Engineer: What is the target, and where is the site?

Analyst: It is a bacterial YlbF family regulator, possibly just one domain of it. The site spans helices and a loop. All structures and binding outcomes here come from computation, and none is measured.

Engineer: The target sequence is: MKLLKLKTKDPEQASTLLQEAISNELKLIQTGIDQLQAEIRTFEQKYRQSSKEFFRKYQQGKAGDQSDFIDWAGLYQLLLDLRQESLQLKEIEICN

The starting binder, a nanobody, is: QVQLQESGGGLVQAGGSLRLSCAASGTLFSTDVMGWYRQAPGKEREFVAAIDYRGNILYADSVKGRFTISRDNAKNTVYLQMNSLKPEDTAVYYCAVRRVSRSSGRITYYWGQGTQVTVSS

Predicted structure:
Amino acid sequence: MKLLKLKTKDPEQASTLLQEAISNELKLIQTGIDQLQAEIRTFEQKYRQSSKEFFRKYQQGKAGDQSDFIDWAGLYQLLLDLRQESLQLKEIEICN
Amino acid sequence: QVQLQESGGGLVQAGGSLRLSCAASGTLFSTDVMGWYRQAPGKEREFVAAIDYRGNILYADSVKGRFTISRDNAKNTVYLQMNSLKPEDTAVYYCAVRRVSRSSGRITYYWGQGTQVTVSS
Repeated sequence: MKLLKLKTKDPEQASTLLQEAISNELKLIQTGIDQLQAEIRTFEQKYRQSSKEFFRKYQQGKAGDQSDFIDWAGLYQLLLDLRQESLQLKEIEICN
Repeated sequence: QVQLQESGGGLVQAGGSLRLSCAASGTLFSTDVMGWYRQAPGKEREFVAAIDYRGNILYADSVKGRFTISRDNAKNTVYLQMNSLKPEDTAVYYCAVRRVSRSSGRITYYWGQGTQVTVSS
């Protein structure tokens, strides 16, 4: 765990505001994750294939050329990004 | 919101090469996917190539090994290097930006006006 140094005139107020900001962002990220999972499920049902398997082929240039594969890949990539952002925010410890 | 301008089309003999460029203006998101589609007379628009912001690339099988897509994120520009051109590559080539909403998952496409590529035998 590495420290991030922040300068402020009021550390306790800043700590409270930052904790509230992180909490609010995590709620928004979770809403996005839920919506993306719903959209992604339609592709998994249509192609009878998991998104993880599809995306591995897509990254290797081996997914094929169905017209909506770009949409599926974009949804899945965004889901992975939001999950990573959520994990990174949850790992922040504000020390006073 | 996003405006796209293609360039680099023209007339070329079979076996020749062309390089297409597409500059995007307006607001681009880091998650936007840029790509190329084409439409020959009397046919449906078909996918050619796409590149996402992480550098993942997808090609149509008909162009693999002959076409190369690349992206300059600093200039919001996507390129399509087309080698070993065939008469069946003759089409209007369209640049596209595909956007996914972070909150709803809705997908939106923005299209350029297209540039003509003609490959003579």

Analyst: Numbering runs sequentially along each chain, without an antibody scheme. Every swap is in the binder, and each mutant is compared with the parent sequence, the best design so far. The starting binder has no reliable placement on the target.

Engineer: Claim: p.Leu58Glu, in CDR2, binds better than the parent sequence. Agree?

Analyst: Disagree; predicted binding is worse. A hydrophobic side chain becomes acidic, but neither version docks convincingly, so contacts cannot say why.

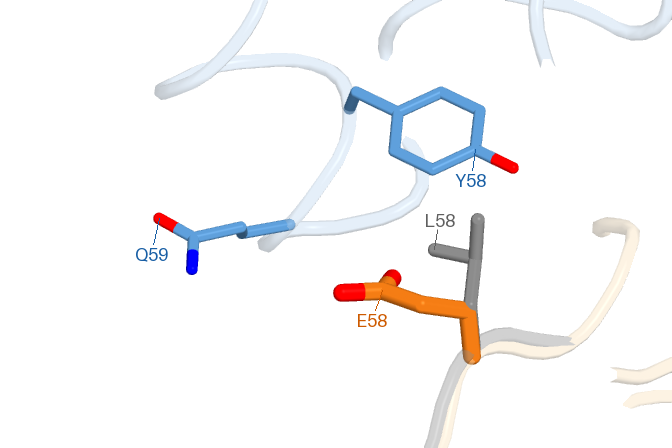
Binder p.Leu58Glu with target Tyr58 and Gln59, the old binder overlaid on the new pose, showing the old side chain in gray, the new in orange and target residues in blue. Throughout, dashed lines are the polar contacts of just the one model drawn; some don't hold up in repeat predictions, and the text doesn't count them.

Engineer: Could p.Arg102Lys, in CDR3, give a tighter hold?

Analyst: No, the modelled hold is looser. Lysine keeps the charge with fewer hydrogen-bond donors, and the placement remains uncertain.

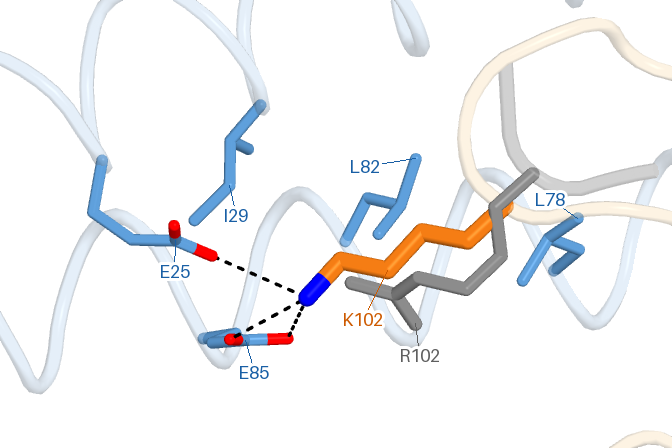
Binder p.Arg102Lys with target Glu25, Leu78 and Glu85.

Engineer: Would p.Arg102Gln/p.Tyr109Trp, both in CDR3, improve the binder?

Analyst: Probably not; it is predicted to be worse. A charge goes and an aromatic ring grows, with no trustworthy contacts to interpret.

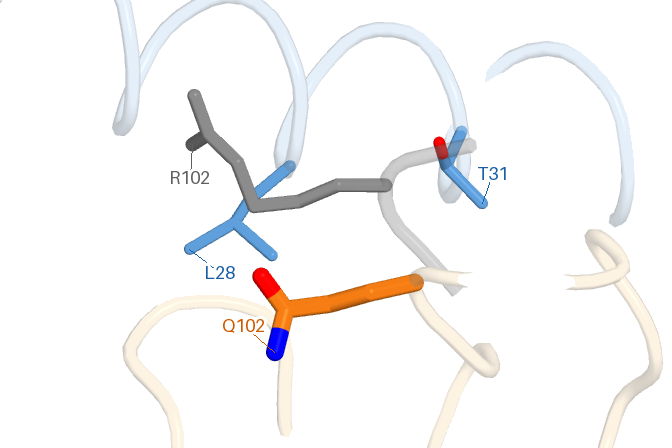
Binder p.Arg102Gln with target Leu28 and Thr31, the old binder overlaid on the new pose.

Engineer: Would I regret ordering p.Arg102Asn?

Analyst: Probably; computed binding gets worse. This short, neutral amide also leaves the docking unresolved.

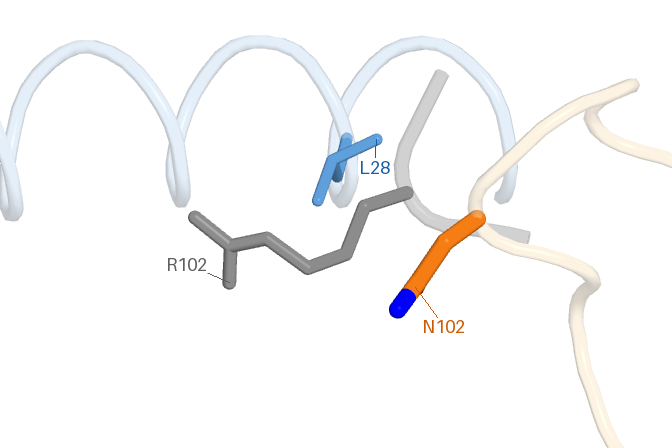
Binder p.Arg102Asn with target Leu28, the old binder overlaid on the new pose.

Engineer: Which binds more tightly, p.Leu58Ile/p.Arg102Tyr or the parent sequence?

Analyst: The parent, in the predictions. Neither has a dependable pose. Every mutant so far that replaces binder Arg102 fares worse, hinting that arginine is useful there.

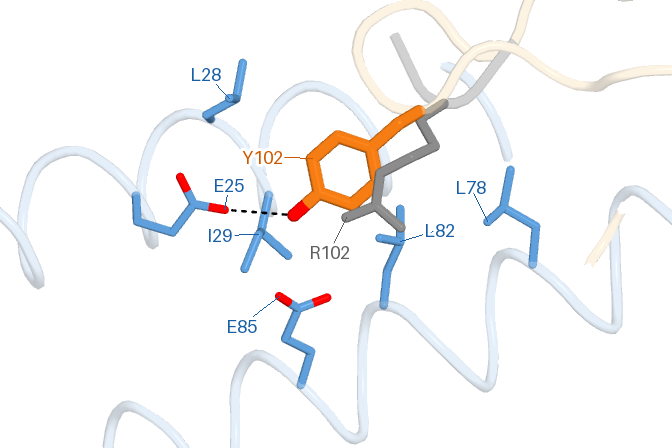
Binder p.Arg102Tyr with target Glu25, Leu78 and Glu85.

Engineer: Claim: p.Asp52Lys/p.Tyr59Phe, in CDR2, is a better binder. Agree?

Analyst: Disagree; it is expected to bind worse. It reverses a charge and removes a hydroxyl, again without a credible pose. The starting binder remains the parent.

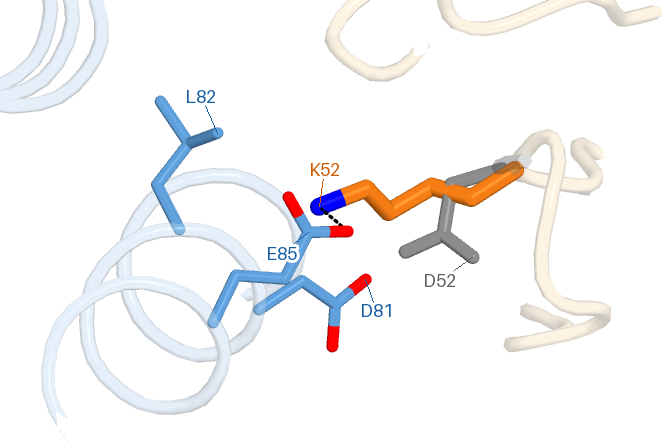
Binder p.Asp52Lys with target Asp81, Leu82 and Glu85, the old binder overlaid on the new pose.

Engineer: Could p.Tyr109Arg tighten the hold?

Analyst: Yes, the predicted hold is far tighter. The binder now docks convincingly, and its new CDR3 arginine forms a salt bridge with target Asp71. Tyrosine offers no positive charge, so this pairing plausibly helps anchor the loop. This mutant becomes the parent sequence.

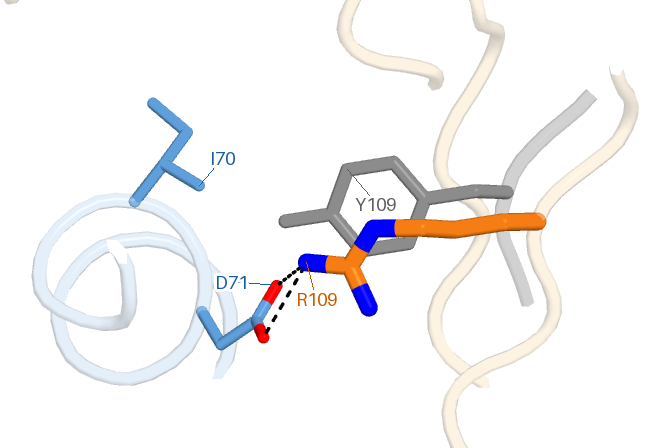
Binder p.Tyr109Arg with target Ile70 and Asp71.

Engineer: Would p.Asn56Tyr/p.Gly105Tyr make it better?

Analyst: Probably not; it looks worse in the model. In CDR2, Tyr56 rests against target Tyr58 and Gln59, as asparagine does. In CDR3, Gly105 only grazes target Leu36, Glu39 and Leu75, whereas tyrosine lies against target Gly32, Gln35, Leu36, Leu78 and Leu82. Binder Ile107 gains packing on target Leu75, but binder Asp61 and Val100 lose theirs on target Asp65 and Leu78. The added bulk may displace other contacts.

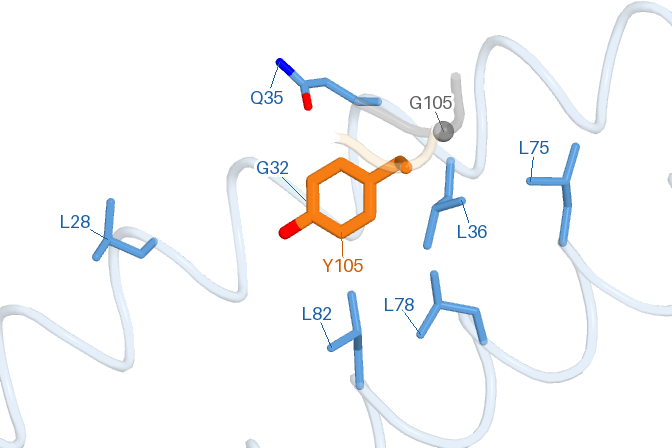
Binder p.Gly105Tyr with target Gly32, Gln35, Leu36 and Leu78.

Engineer: Is p.Arg98Ala/p.Gly105Val, in CDR3, an order I'd regret?

Analyst: Probably; predicted binding weakens. Binder Arg98 hydrogen-bonds to the backbone of target Ile70 and pairs with target Asp71, while alanine merely brushes that isoleucine. Binder Val105 adds packing on target Gln35 and Leu36, but perhaps too little to repay the lost polar bonds.

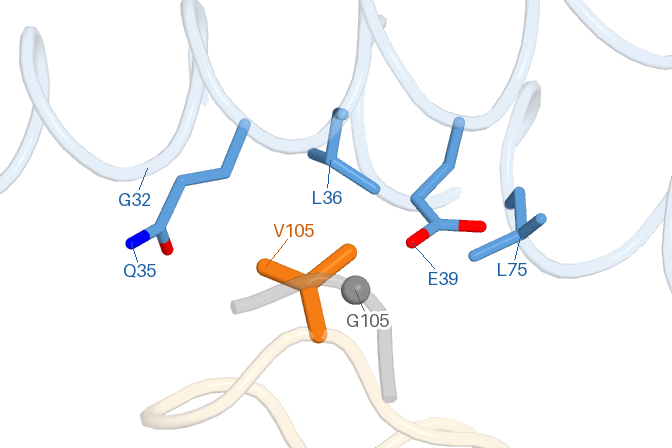
Binder p.Gly105Val with target Gln35, Leu36 and Glu39.

Engineer: Compare p.Val33Ala/p.Gly105Tyr with the parent. Which binds more tightly?

Analyst: The mutant, by prediction, and both swaps carry forward. In CDR1, Ala33 settles against target Ile70, which valine scarcely reaches. Binder Tyr105 covers target Gly32, Gln35, Leu36 and Leu78. Binder Asp52 and Leu58 gain packing on target Tyr58, though binder Arg98 loses its salt bridge. The smaller alanine may allow closer seating, but neither swap is tested alone.

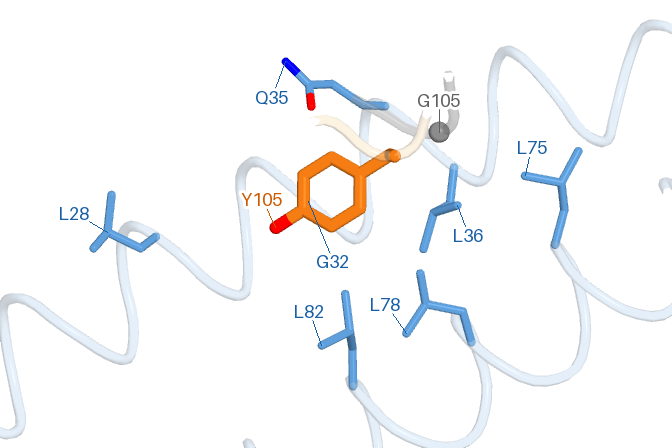
Binder p.Gly105Tyr with target Gly32, Gln35, Leu36 and Leu78.

Engineer: Claim: p.Asp52Glu/p.Arg109Leu beats the parent sequence. Agree?

Analyst: Disagree; modelled binding is far worse, and the pose becomes unreliable. In the parent, binder Asp52 hydrogen-bonds to target Tyr58, and binder Arg109 pairs with target Asp71. Glutamate may be too long for the first job, and leucine cannot do the second.

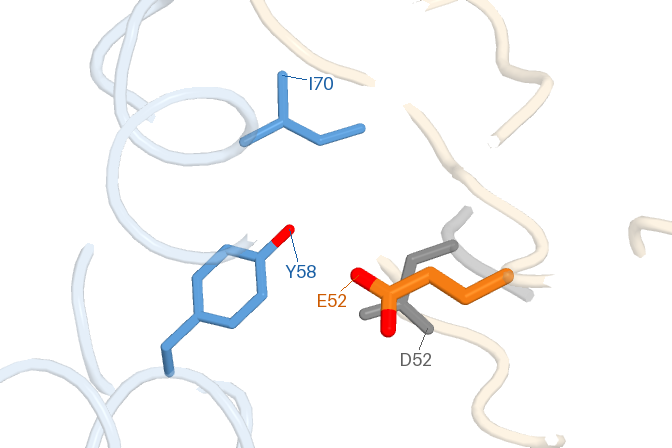
Binder p.Asp52Glu with target Tyr58 and Ile70.

Engineer: Could p.Leu58Asp/p.Ile107Lys give a firmer grip?

Analyst: No, the predicted grip is far looser, with no convincing placement. Binder Leu58 ordinarily nestles against target Tyr58, Phe69 and Ile70, and CDR3's Ile107 against target Asp71 and Leu75. Burying charges on these largely hydrophobic surfaces is probably costly.

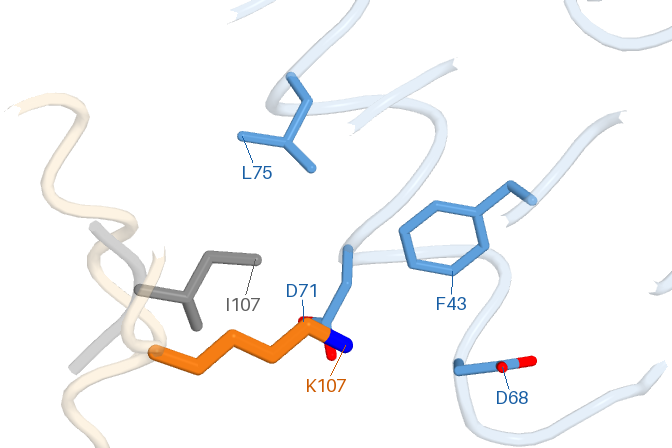
Binder p.Ile107Lys with target Asp71 and Leu75, the mutant overlaid on the parent's pose.

Engineer: Would p.Asp52Phe/p.Asn56Arg be an improvement?

Analyst: Probably not; it is computed to be far worse, and docking becomes uncertain. Phenylalanine cannot make aspartate's hydrogen bond to target Tyr58. Both new side chains are also larger, and may crowd the surface around target Tyr58 and Gln59.

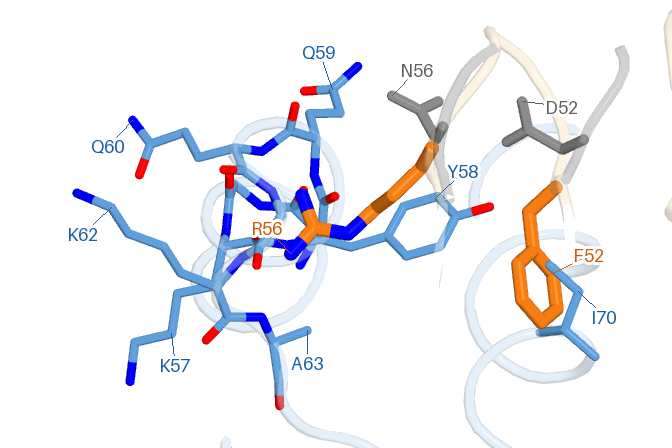
Binder p.Asp52Phe/p.Asn56Arg with target Tyr58, Gln59 and Ile70, the mutant overlaid on the parent's pose.

Engineer: Would I regret p.Asp52Val by itself?

Analyst: Probably; predicted binding falls sharply, and this swap alone unsettles the pose. Valine is close to aspartate in size but cannot accept a hydrogen bond from target Tyr58, which suggests the polar group matters.

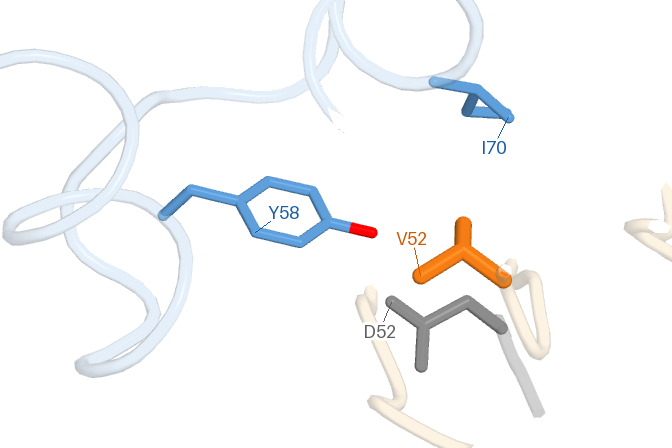
Binder p.Asp52Val with target Tyr58 and Ile70.

Engineer: Which holds more tightly, p.Val100Lys/p.Tyr105Phe or the parent?

Analyst: The parent, by a wide predicted margin; the mutant has no dependable pose. CDR3's Val100 sits against target Gly74, where a long, charged lysine may not fit. Phenylalanine at binder position 105 keeps the ring but drops the hydroxyl. The two effects cannot be separated.

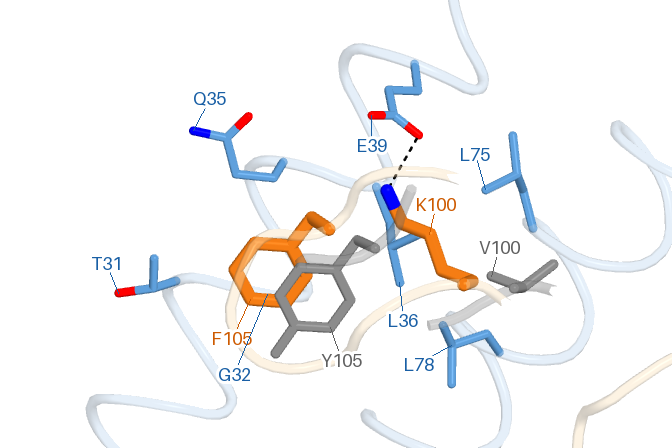
Binder p.Val100Lys/p.Tyr105Phe with target Gln35, Leu36, Leu75 and Leu78.

Engineer: Claim: p.Leu58Val is the better binder. Agree?

Analyst: Disagree; it is predicted to be about equal, so leucine stays. Valine keeps contact with target Tyr58 and trades target Phe69 and Ile70 for Asp65. A smaller hydrophobic side chain seems tolerable here.

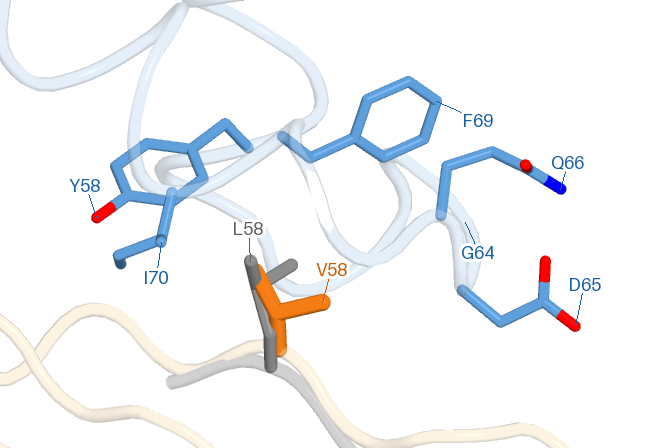
Binder p.Leu58Val with target Tyr58, Asp65, Phe69 and Ile70.

Engineer: Could p.Ser101Asp/p.Tyr105Ala strengthen the hold?

Analyst: Yes, the modelled hold is tighter, and both swaps are kept. In CDR3, Asp101 only skims target Leu78, as serine does. Binder Ala105 fits against target Gln35, Leu36 and Glu39, giving up tyrosine's reach to target Gly32 and Leu78.

Elsewhere, binder Arg98 sheds some packing but regains its salt bridge with target Asp71, and binder Arg102 gains one with target Glu25. Binder Val100 returns to target Leu78, while binder Leu58 leaves target Tyr58. Removing the ring may let the loop reseat, though the aspartate could also contribute.

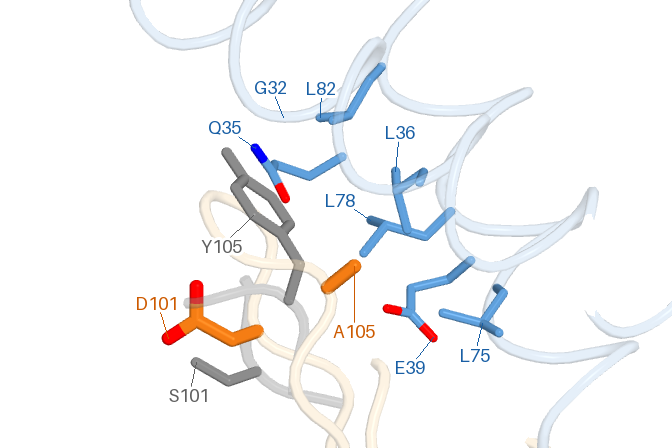
Binder p.Ser101Asp/p.Tyr105Ala with target Gln35, Leu36, Glu39 and Leu78.

Engineer: Would p.Asn56Ile/p.Arg102His make a better binder?

Analyst: Probably not; the prediction is far worse. Binder Ile56 keeps asparagine's contacts with target Tyr58 and Gln59. Binder His102 lies against target Leu78 and Leu82 but lacks arginine's salt bridges to target Glu25 and Glu85, and binder Arg54 loses its bridge to target Asp81. Those missing charge pairs are a likely cause, although both swaps may play a part.

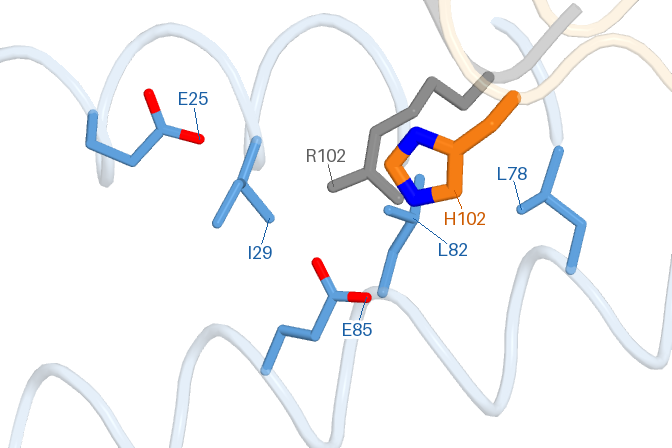
Binder p.Arg102His with target Glu25, Leu78 and Glu85.

Engineer: Which design is best overall?

Analyst: The one carrying p.Val33Ala/p.Ser101Asp/p.Gly105Ala/p.Tyr109Arg relative to the start. It docks confidently and is predicted to bind far better than the starting binder.

Its sequence is: QVQLQESGGGLVQAGGSLRLSCAASGTLFSTDAMGWYRQAPGKEREFVAAIDYRGNILYADSVKGRFTISRDNAKNTVYLQMNSLKPEDTAVYYCAVRRVDRSSARITRYWGQGTQVTVSS

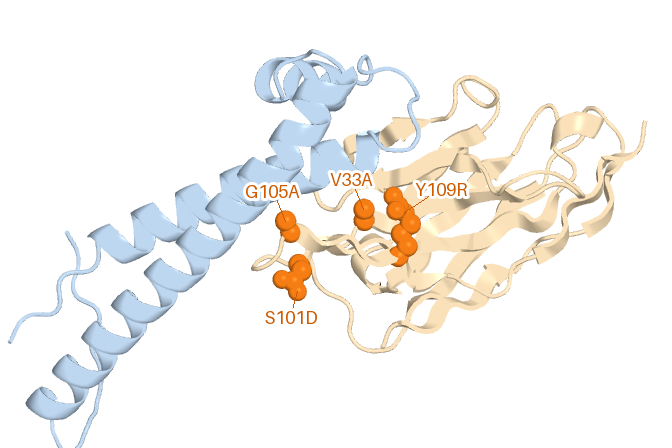
The final complex, with the target in pale blue, the binder in pale orange and side chains that differ from the start as orange spheres.

Engineer: So what does this target want from a binder?

Analyst: The predictions favor arginines facing its acidic residues: binder Arg109 and Arg98 at target Asp71, binder Arg102 at target Glu25 and Glu85, and binder Arg54 at target Asp81. They also favor a short hydrogen-bond acceptor, binder Asp52, at target Tyr58.

Hydrophobic packing supports those bonds, with binder Leu58 on target Phe69 and Ile70, binder Val100 on target Leu78, and binder Ile107 on target Leu75. Alanine is favored at binder positions 33 and 105, though only tested alongside other swaps.

The predictions argue against replacing binder Asp52, removing the arginines at 98, 102 or 109, or putting charges at 58, 100 or 107, with the caveat that much of this evidence comes from paired swaps.